Minibinder design against a DUF7352 domain-containing protein from Bacteroidota

Target sequence: MKAIYKYQLPIQETHILELPEGYEIIRVEAIDGLFFLWAIVNTNENHPKTKCYLEFYKTGQPFKSEDLESLSFLGTCKLFIGQELCLYVFENFKPLWT

Starting binder: NEEKEELEEELESLEILLESLEELLEEAEEAAEEEDTEEISKAITYIQGLIMLIRLEIKEVEEEIEEVEEEEEEEEEQNQ

A model of the two together, with the target as the first chain:
Amino acid sequence: MKAIYKYQLPIQETHILELPEGYEIIRVEAIDGLFFLWAIVNTNENHPKTKCYLEFYKTGQPFKSEDLESLSFLGTCKLFIGQELCLYVFENFKPLWT
Amino acid sequence: NEEKEELEEELESLEILLESLEELLEEAEEAAEEEDTEEISKAITYIQGLIMLIRLEIKEVEEEIEEVEEEEEEEEEQNQ
């Protein structure tokens, strides 16, 4: 059976998550300064998990690699620090090893 | 290498600031658990945003240091 699960993310620019294999990320958002991710997942507790790699960038920040083919845009997380700080969230399908 | 030393000093300053912000956040979160006020909630969200900004700056400086180190390695290989 599949369902939408909500995951809270730490306040950091890179993440390695363990999600049920076959996950589909459908939303990312900052709410009250906290990062959240929603994914459609297999809810069977014995379903295998796999690693999901996320990278956050601000406007004007150079990408670490010029190879952007491995990145998939997931959306934005907006923070307020006296002005808006918009963060762009990507999944990386080819972290240093594949 | 003067450029690398300046970057490493900047990185150390940012890491100290990050540690101070993380401590402040923890104190604010503990205060919010005892008595949640709008003022404390706004402070928490503001500190969280600053932490994220500083972490991104640290990452950028770290990447600049890596670029300098790669350039030094390439120059040494060419001079052998």

All structures and changes in binding described here are computed, not measured.

1. The first design combines T45I, L53N and E63F. In the starting binder, Thr45 touches target Asp32, Leu53 lies against target Lys58 and Leu85, and Glu63 meets target Lys64. When introduced together, the replacements improve predicted binding, and this design becomes the incumbent. Ile45 rests on target Gly33 and Leu34, Asn53 hydrogen-bonds to target Lys58, and binder Phe63 covers target Pro62, Phe63 and Lys64. Binder Tyr46 gains backbone hydrogen bonds from the target, while Arg55 loses its salt bridge to target Glu13. Added nonpolar contact and hydrogen bonding may both contribute.

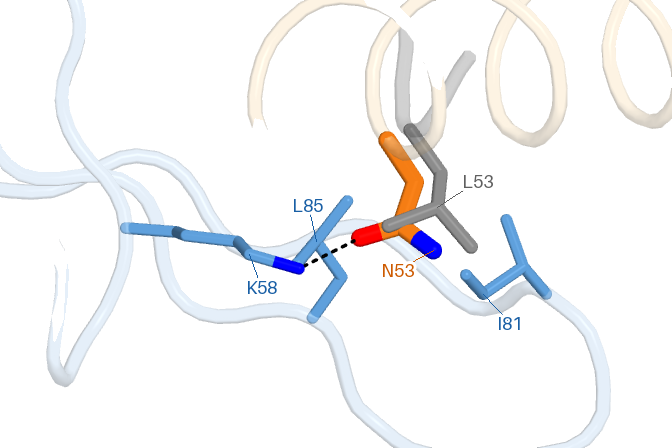
L53N beside target Lys58, Ile81 and Leu85, with the old side chain gray, the new one orange and target residues blue. Here and below, any dashes link polar atoms that lie close in one sampled model; only those that persist from model to model count as bonds in the text.

2. Y46M, R55N and F63K replace the tyrosine bonded to the backbone of target Ile81 and Gly82, the arginine against target Glu13, and the new phenylalanine. Their predicted effect on binding is strongly detrimental. No reliable pose emerges, but methionine cannot reproduce the hydrogen bonds of a tyrosine hydroxyl, which may be part of the cost.

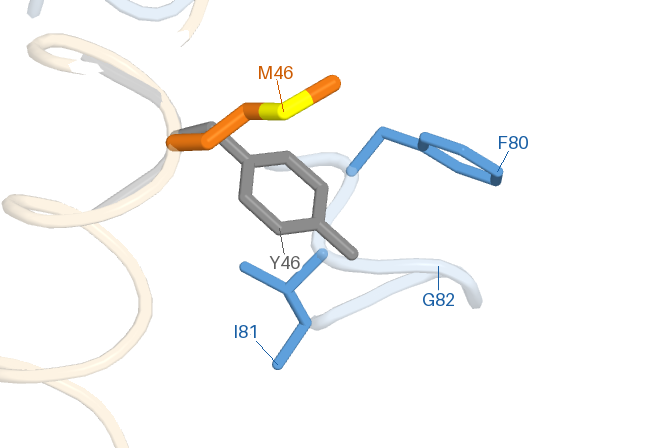
Y46M overlaid on the incumbent's pose, with target Phe80, Ile81 and Gly82.

3. Y46F and R55E again alter the binder's contacts with target Ile81, Gly82 and Glu13. For modelled binding, the pair is highly detrimental, and the binder's placement is uncertain. Phenylalanine keeps the ring but lacks the hydroxyl, and the new glutamate may repel target Glu13.

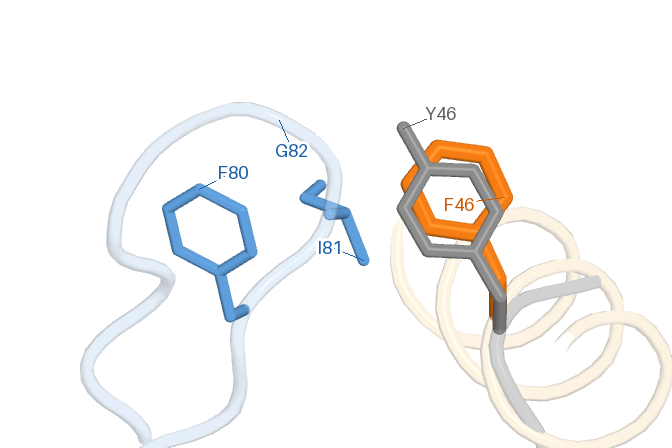
Y46F overlaid on the incumbent's pose, with target Phe80, Ile81 and Gly82.

4. E60D, F63L and E70Y all face one target loop, where binder Glu60 touches Pro62, the binder's phenylalanine spans Pro62 to Lys64, and binder Glu70 forms a salt bridge with Lys64. Predicted binding by this variant trails that of the incumbent. Asp60 still reaches target Pro62, but Leu63 misses target Phe63 and Tyr70 finds no lasting partner. Either loss could explain the decline.

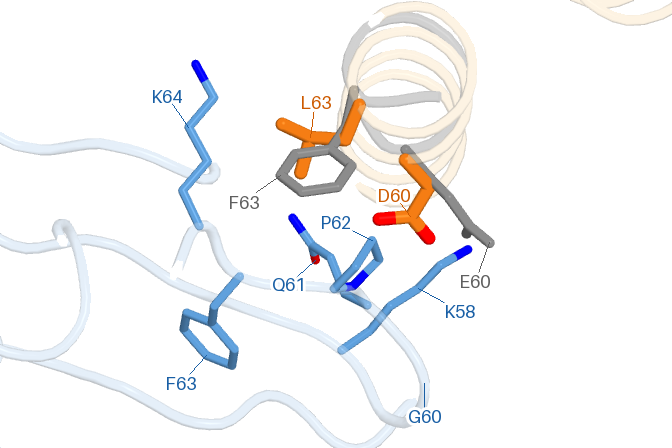
F63L and E60D, with target Pro62, Phe63 and Lys64.

5. R55E and E70D change the binder residues that meet target Glu13 and Lys64, respectively. They are expected to weaken binding. The binder sits differently, and neither new side chain keeps hold of the target. Charge repulsion at position 55 and shorter reach at position 70 are plausible causes.

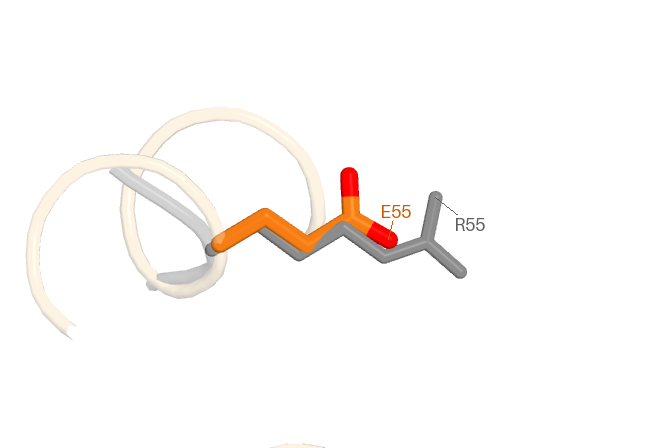
R55E, with the incumbent overlaid on the variant's pose.

6. E64Y replaces a binder glutamate with no persistent contact, and E66D shortens one that forms a salt bridge with target Lys64. In this binder, the pair improves computed binding and is carried forward. Tyr64 reaches target Pro62, while Asp66 gives up the bridge. Aromatic rings pack well on proline, which may outweigh an exposed ion pair.

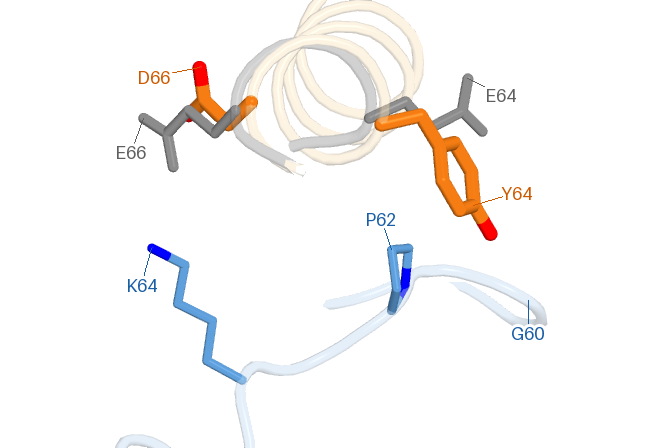
E64Y and E66D, with target Gly60, Pro62 and Lys64.

7. M52I and K59R come next. Binder Met52 sits among target Ile11, Gln12, Glu13, Phe35, Phe56 and Leu87, whereas Lys59 only grazes target Glu13, Thr14 and Gln61. The predicted effect is favorable, and both are kept. Ile52 retains target Ile11, Gln12, Phe35 and Leu87. Arg59 forms a salt bridge with target Glu55, hydrogen-bonds to the backbone of target Phe56 and lies against target Tyr57. Its guanidinium group seems suited to this strand, though its contribution is not isolated.

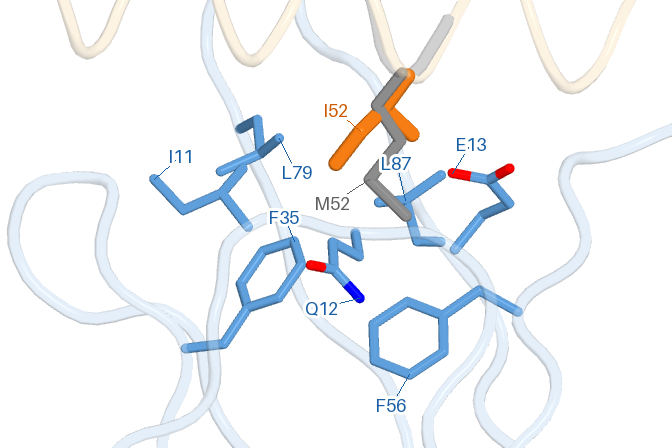
M52I, with target Ile11, Gln12, Glu13, Phe35, Phe56 and Leu87.

8. Q48Y, R55F and L56F place rings where the binder touches target Ile11 through Gln48, Glu13 through Arg55, and both Glu13 and Lys58 through Leu56. For predicted binding, the set is severely detrimental. The complex has no dependable arrangement, perhaps because the rings crowd the helix away from the target.

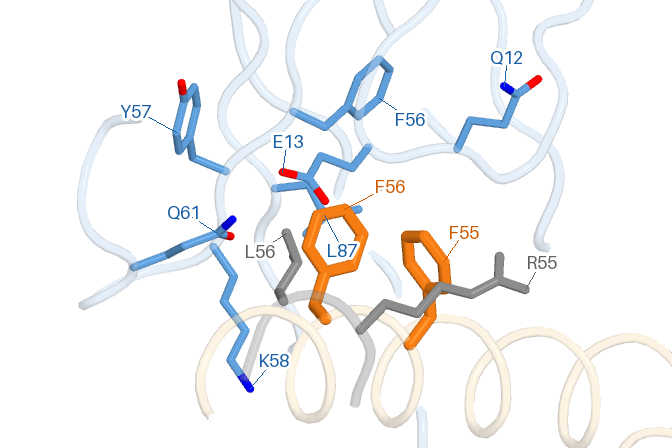
L56F and R55F, with target Gln12, Glu13, Lys58 and Gln61.

9. I45N, R55D and L56Y change binder Ile45, which rests on target Gly33, and the two residues beside target Glu13. Modelled binding falls far behind the incumbent's, with no trustworthy pose. Lost nonpolar contact, an acid near target Glu13 and extra bulk at binder position 56 could each be responsible.

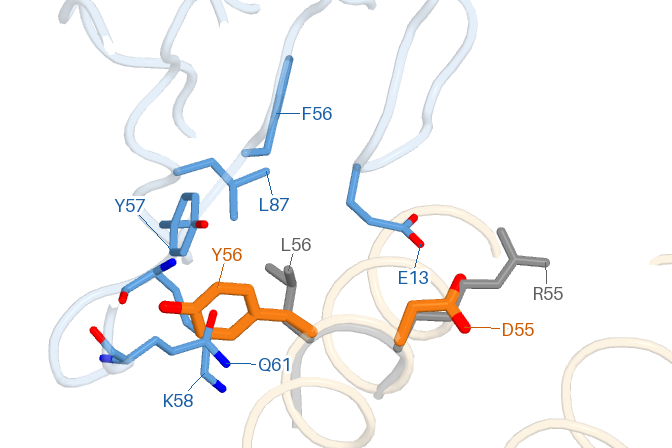
L56Y and R55D overlaid on the incumbent's pose, with target Glu13, Lys58 and Gln61.

10. E60D and Y64E both concern target Pro62, which binder Glu60 lies against and Tyr64 now only brushes. The pair is expected to weaken binding. Asp60 scarcely reaches the loop and Glu64 makes no stable contact, suggesting that covering this proline matters.

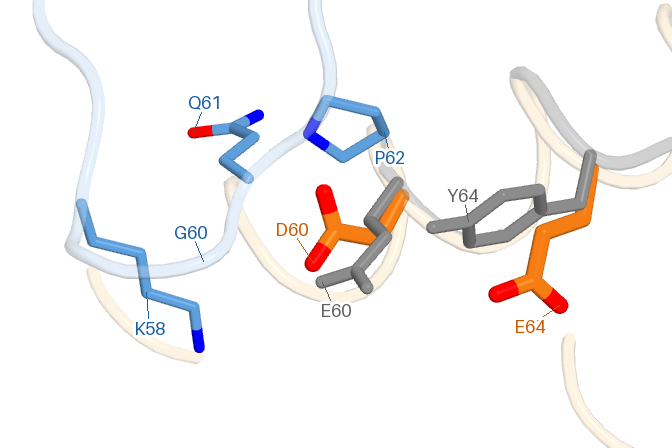
E60D and Y64E, with target Lys58, Gly60, Gln61 and Pro62.

11. I52E and E60Y replace the binder's isoleucine among target Ile11, Phe35 and Leu87 and its glutamate on target Pro62. Once introduced, they greatly impair predicted binding, leaving the pose unresolved. Burying a carboxylate in a hydrophobic patch is a likely penalty, although the tyrosine may also contribute.

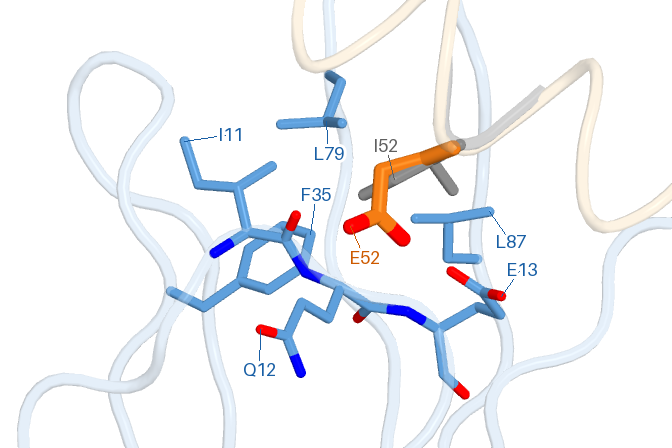
I52E overlaid on the incumbent's pose, with target Ile11, Phe35, Leu79 and Leu87.

12. E19A changes a residue of the binder's first helix with no regular target contact, and G49S adds a side chain where glycine skims target Leu79, Ile81 and Leu85. The computed effect is about neutral, so the incumbent stays. Ser49 meets target Leu79, but Tyr46 loses its hydrogen bond to target Ile81 and Ile52 leaves target Leu87. Gains and losses may cancel.

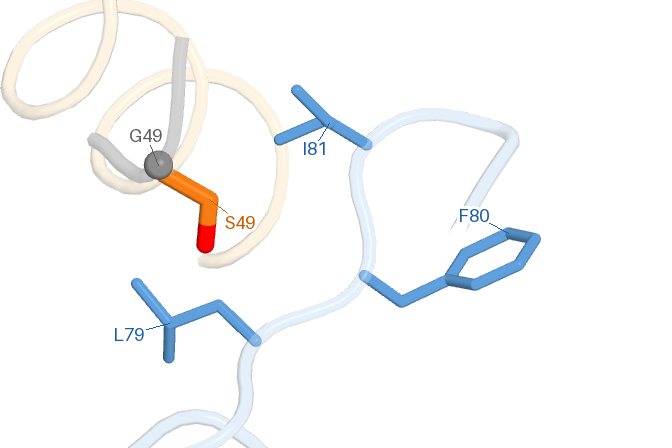
G49S, with target Leu79, Phe80 and Ile81.

13. I52Q, L56Q and E60V alter the binder's contacts with the target's Ile11 patch, Glu13 and Lys58, and Pro62, respectively. For binding, the combination is predicted to be very detrimental. No convincing complex forms, possibly because two polar amides replace side chains that shed water easily.

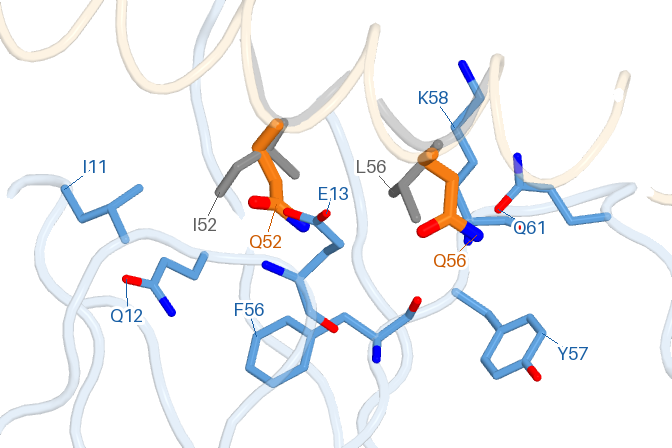
I52Q and L56Q overlaid on the incumbent's pose, with target Ile11, Glu13 and Lys58.

14. E38P, I52L and R59K change a binder glutamate with no steady partner, the isoleucine by target Phe35, and the arginine paired with target Glu55. Predicted binding resembles that of the incumbent, which is retained. Leu52 holds the same patch and adds target Glu13, and Ile45 regains target Leu34, while Lys59 loses the strand contacts. Either the added packing compensates, or the arginine matters less than its contacts suggest.

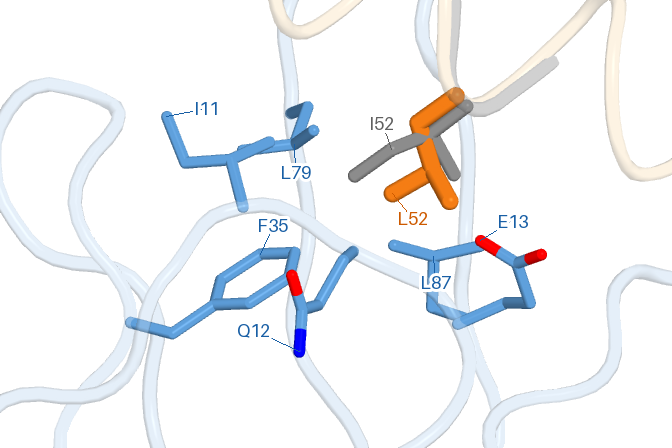
I52L, with target Ile11, Gln12, Glu13, Phe35 and Leu87.

15. R59Q and E60K replace the binder's arginine along target Glu55 to Tyr57 and its glutamate on target Pro62. They are expected to weaken binding sharply, and no pose is well defined. Since lysine at position 59 also loses the salt bridge in a design that holds level, that loss alone may not explain the drop, and the charge reversal at position 60 is also suspect.

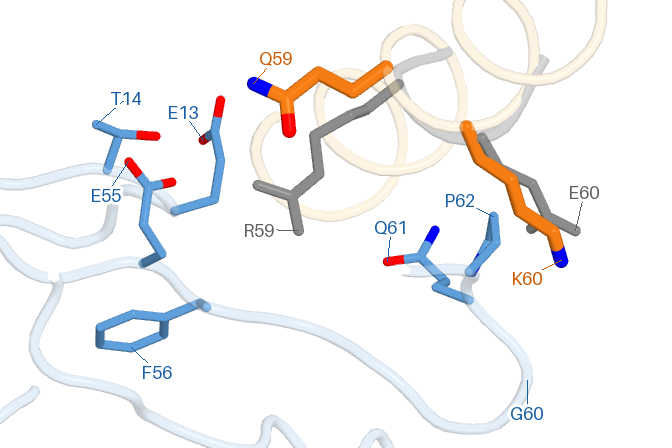
R59Q and E60K overlaid on the incumbent's pose, with target Glu55, Phe56 and Pro62.

16. G49L, I52V and E57D are made together. Binder Gly49 hardly reaches the target, Ile52 occupies the hydrophobic patch, and Glu57 pairs with target Lys58. In this binder, the replacements improve predicted binding, giving a new incumbent. Leu49 contacts target Ile11, Gly33, Phe35, Leu79 and Ile81, Val52 keeps only target Ile11 and Gln12, and Asp57 preserves the salt bridge. Leucine probably fills space that glycine leaves empty, with the smaller valine one turn away perhaps making room.

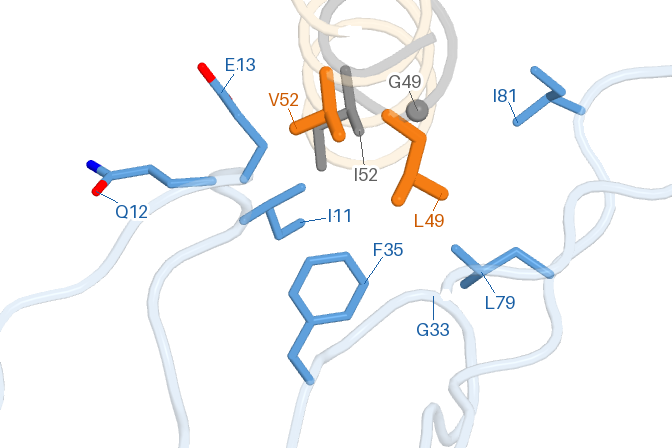
I52V and G49L, with target Ile11, Gln12, Gly33, Phe35, Leu79 and Ile81.

17. L56I, D57E and F63R change the binder's leucine against target Glu13 and Lys58, its aspartate paired with that lysine, and its ring on target Pro62 to Lys64. The modelled effect on binding is strongly detrimental. Glu57 keeps the salt bridge, but Ile56 lacks leucine's backbone hydrogen bond to target Gln61, Arg63 misses target Phe63, and Arg59 loses its bridge to target Glu55. Branching near the backbone at position 56 and the missing ring may both loosen the fit.

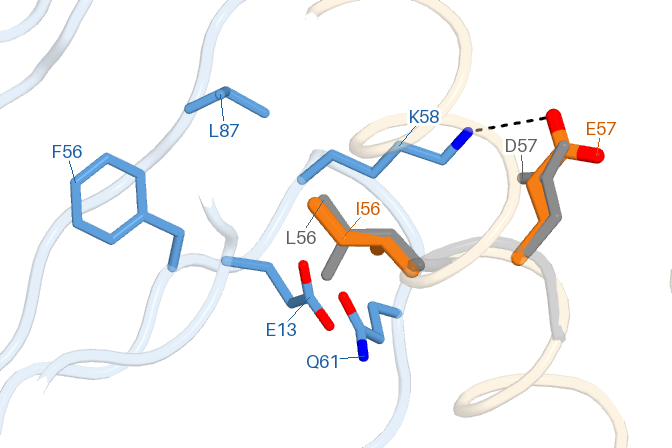
L56I and D57E, with target Glu13, Phe56, Lys58, Gln61 and Leu87.

Design 16 is the best overall, combining the replacements of designs 1, 6, 7 and 16. It is predicted to bind far better than the starting binder, through a confidently modelled interface.

Final binder: NEEKEELEEELESLEILLESLEELLEEAEEAAEEEDTEEISKAIIYIQLLIVNIRLDIREVEFYIDEVEEEEEEEEEQNQ

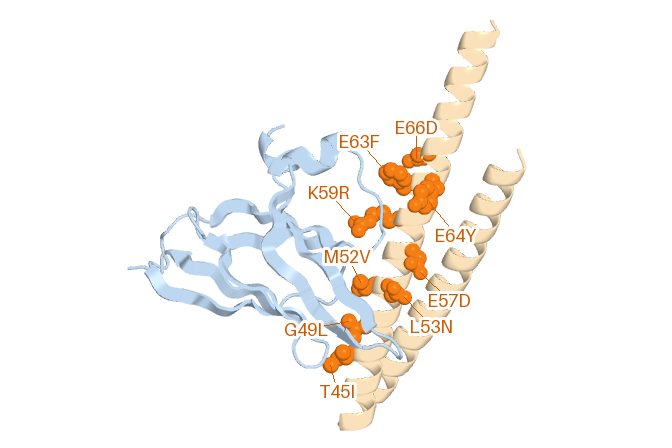
The final complex, with the target pale blue, the binder pale orange and side chains that differ from the start as orange spheres.

The predictions favor an interface carried by the binder's second helix, although each position's preference is inferred from grouped replacements. Aliphatic side chains at binder positions 45, 49 and 52 suit the hydrophobic surface around target Ile11, Leu34, Phe35 and Leu79, with position 52 accepting several shapes. Tyr46 offers a hydroxyl to the backbone of target Ile81, and binder Leu50 packs alongside. Around target Lys58, the favored binder residues are Asn53, Leu56 and an acid at 57. Arg59 fits the target strand at Glu55, though lysine is tolerated alongside Leu52. Binder Glu60 and rings at 63 and 64 cover the loop around target Pro62.

In the binder, the predictions argue against polar residues at 52, aromatic or polar residues at 56, and removing the Tyr46 hydroxyl or the Phe63 ring. They also favor leaving Arg55, Leu56 and Glu60 in place, since every design that replaces one of them is computed to bind less well.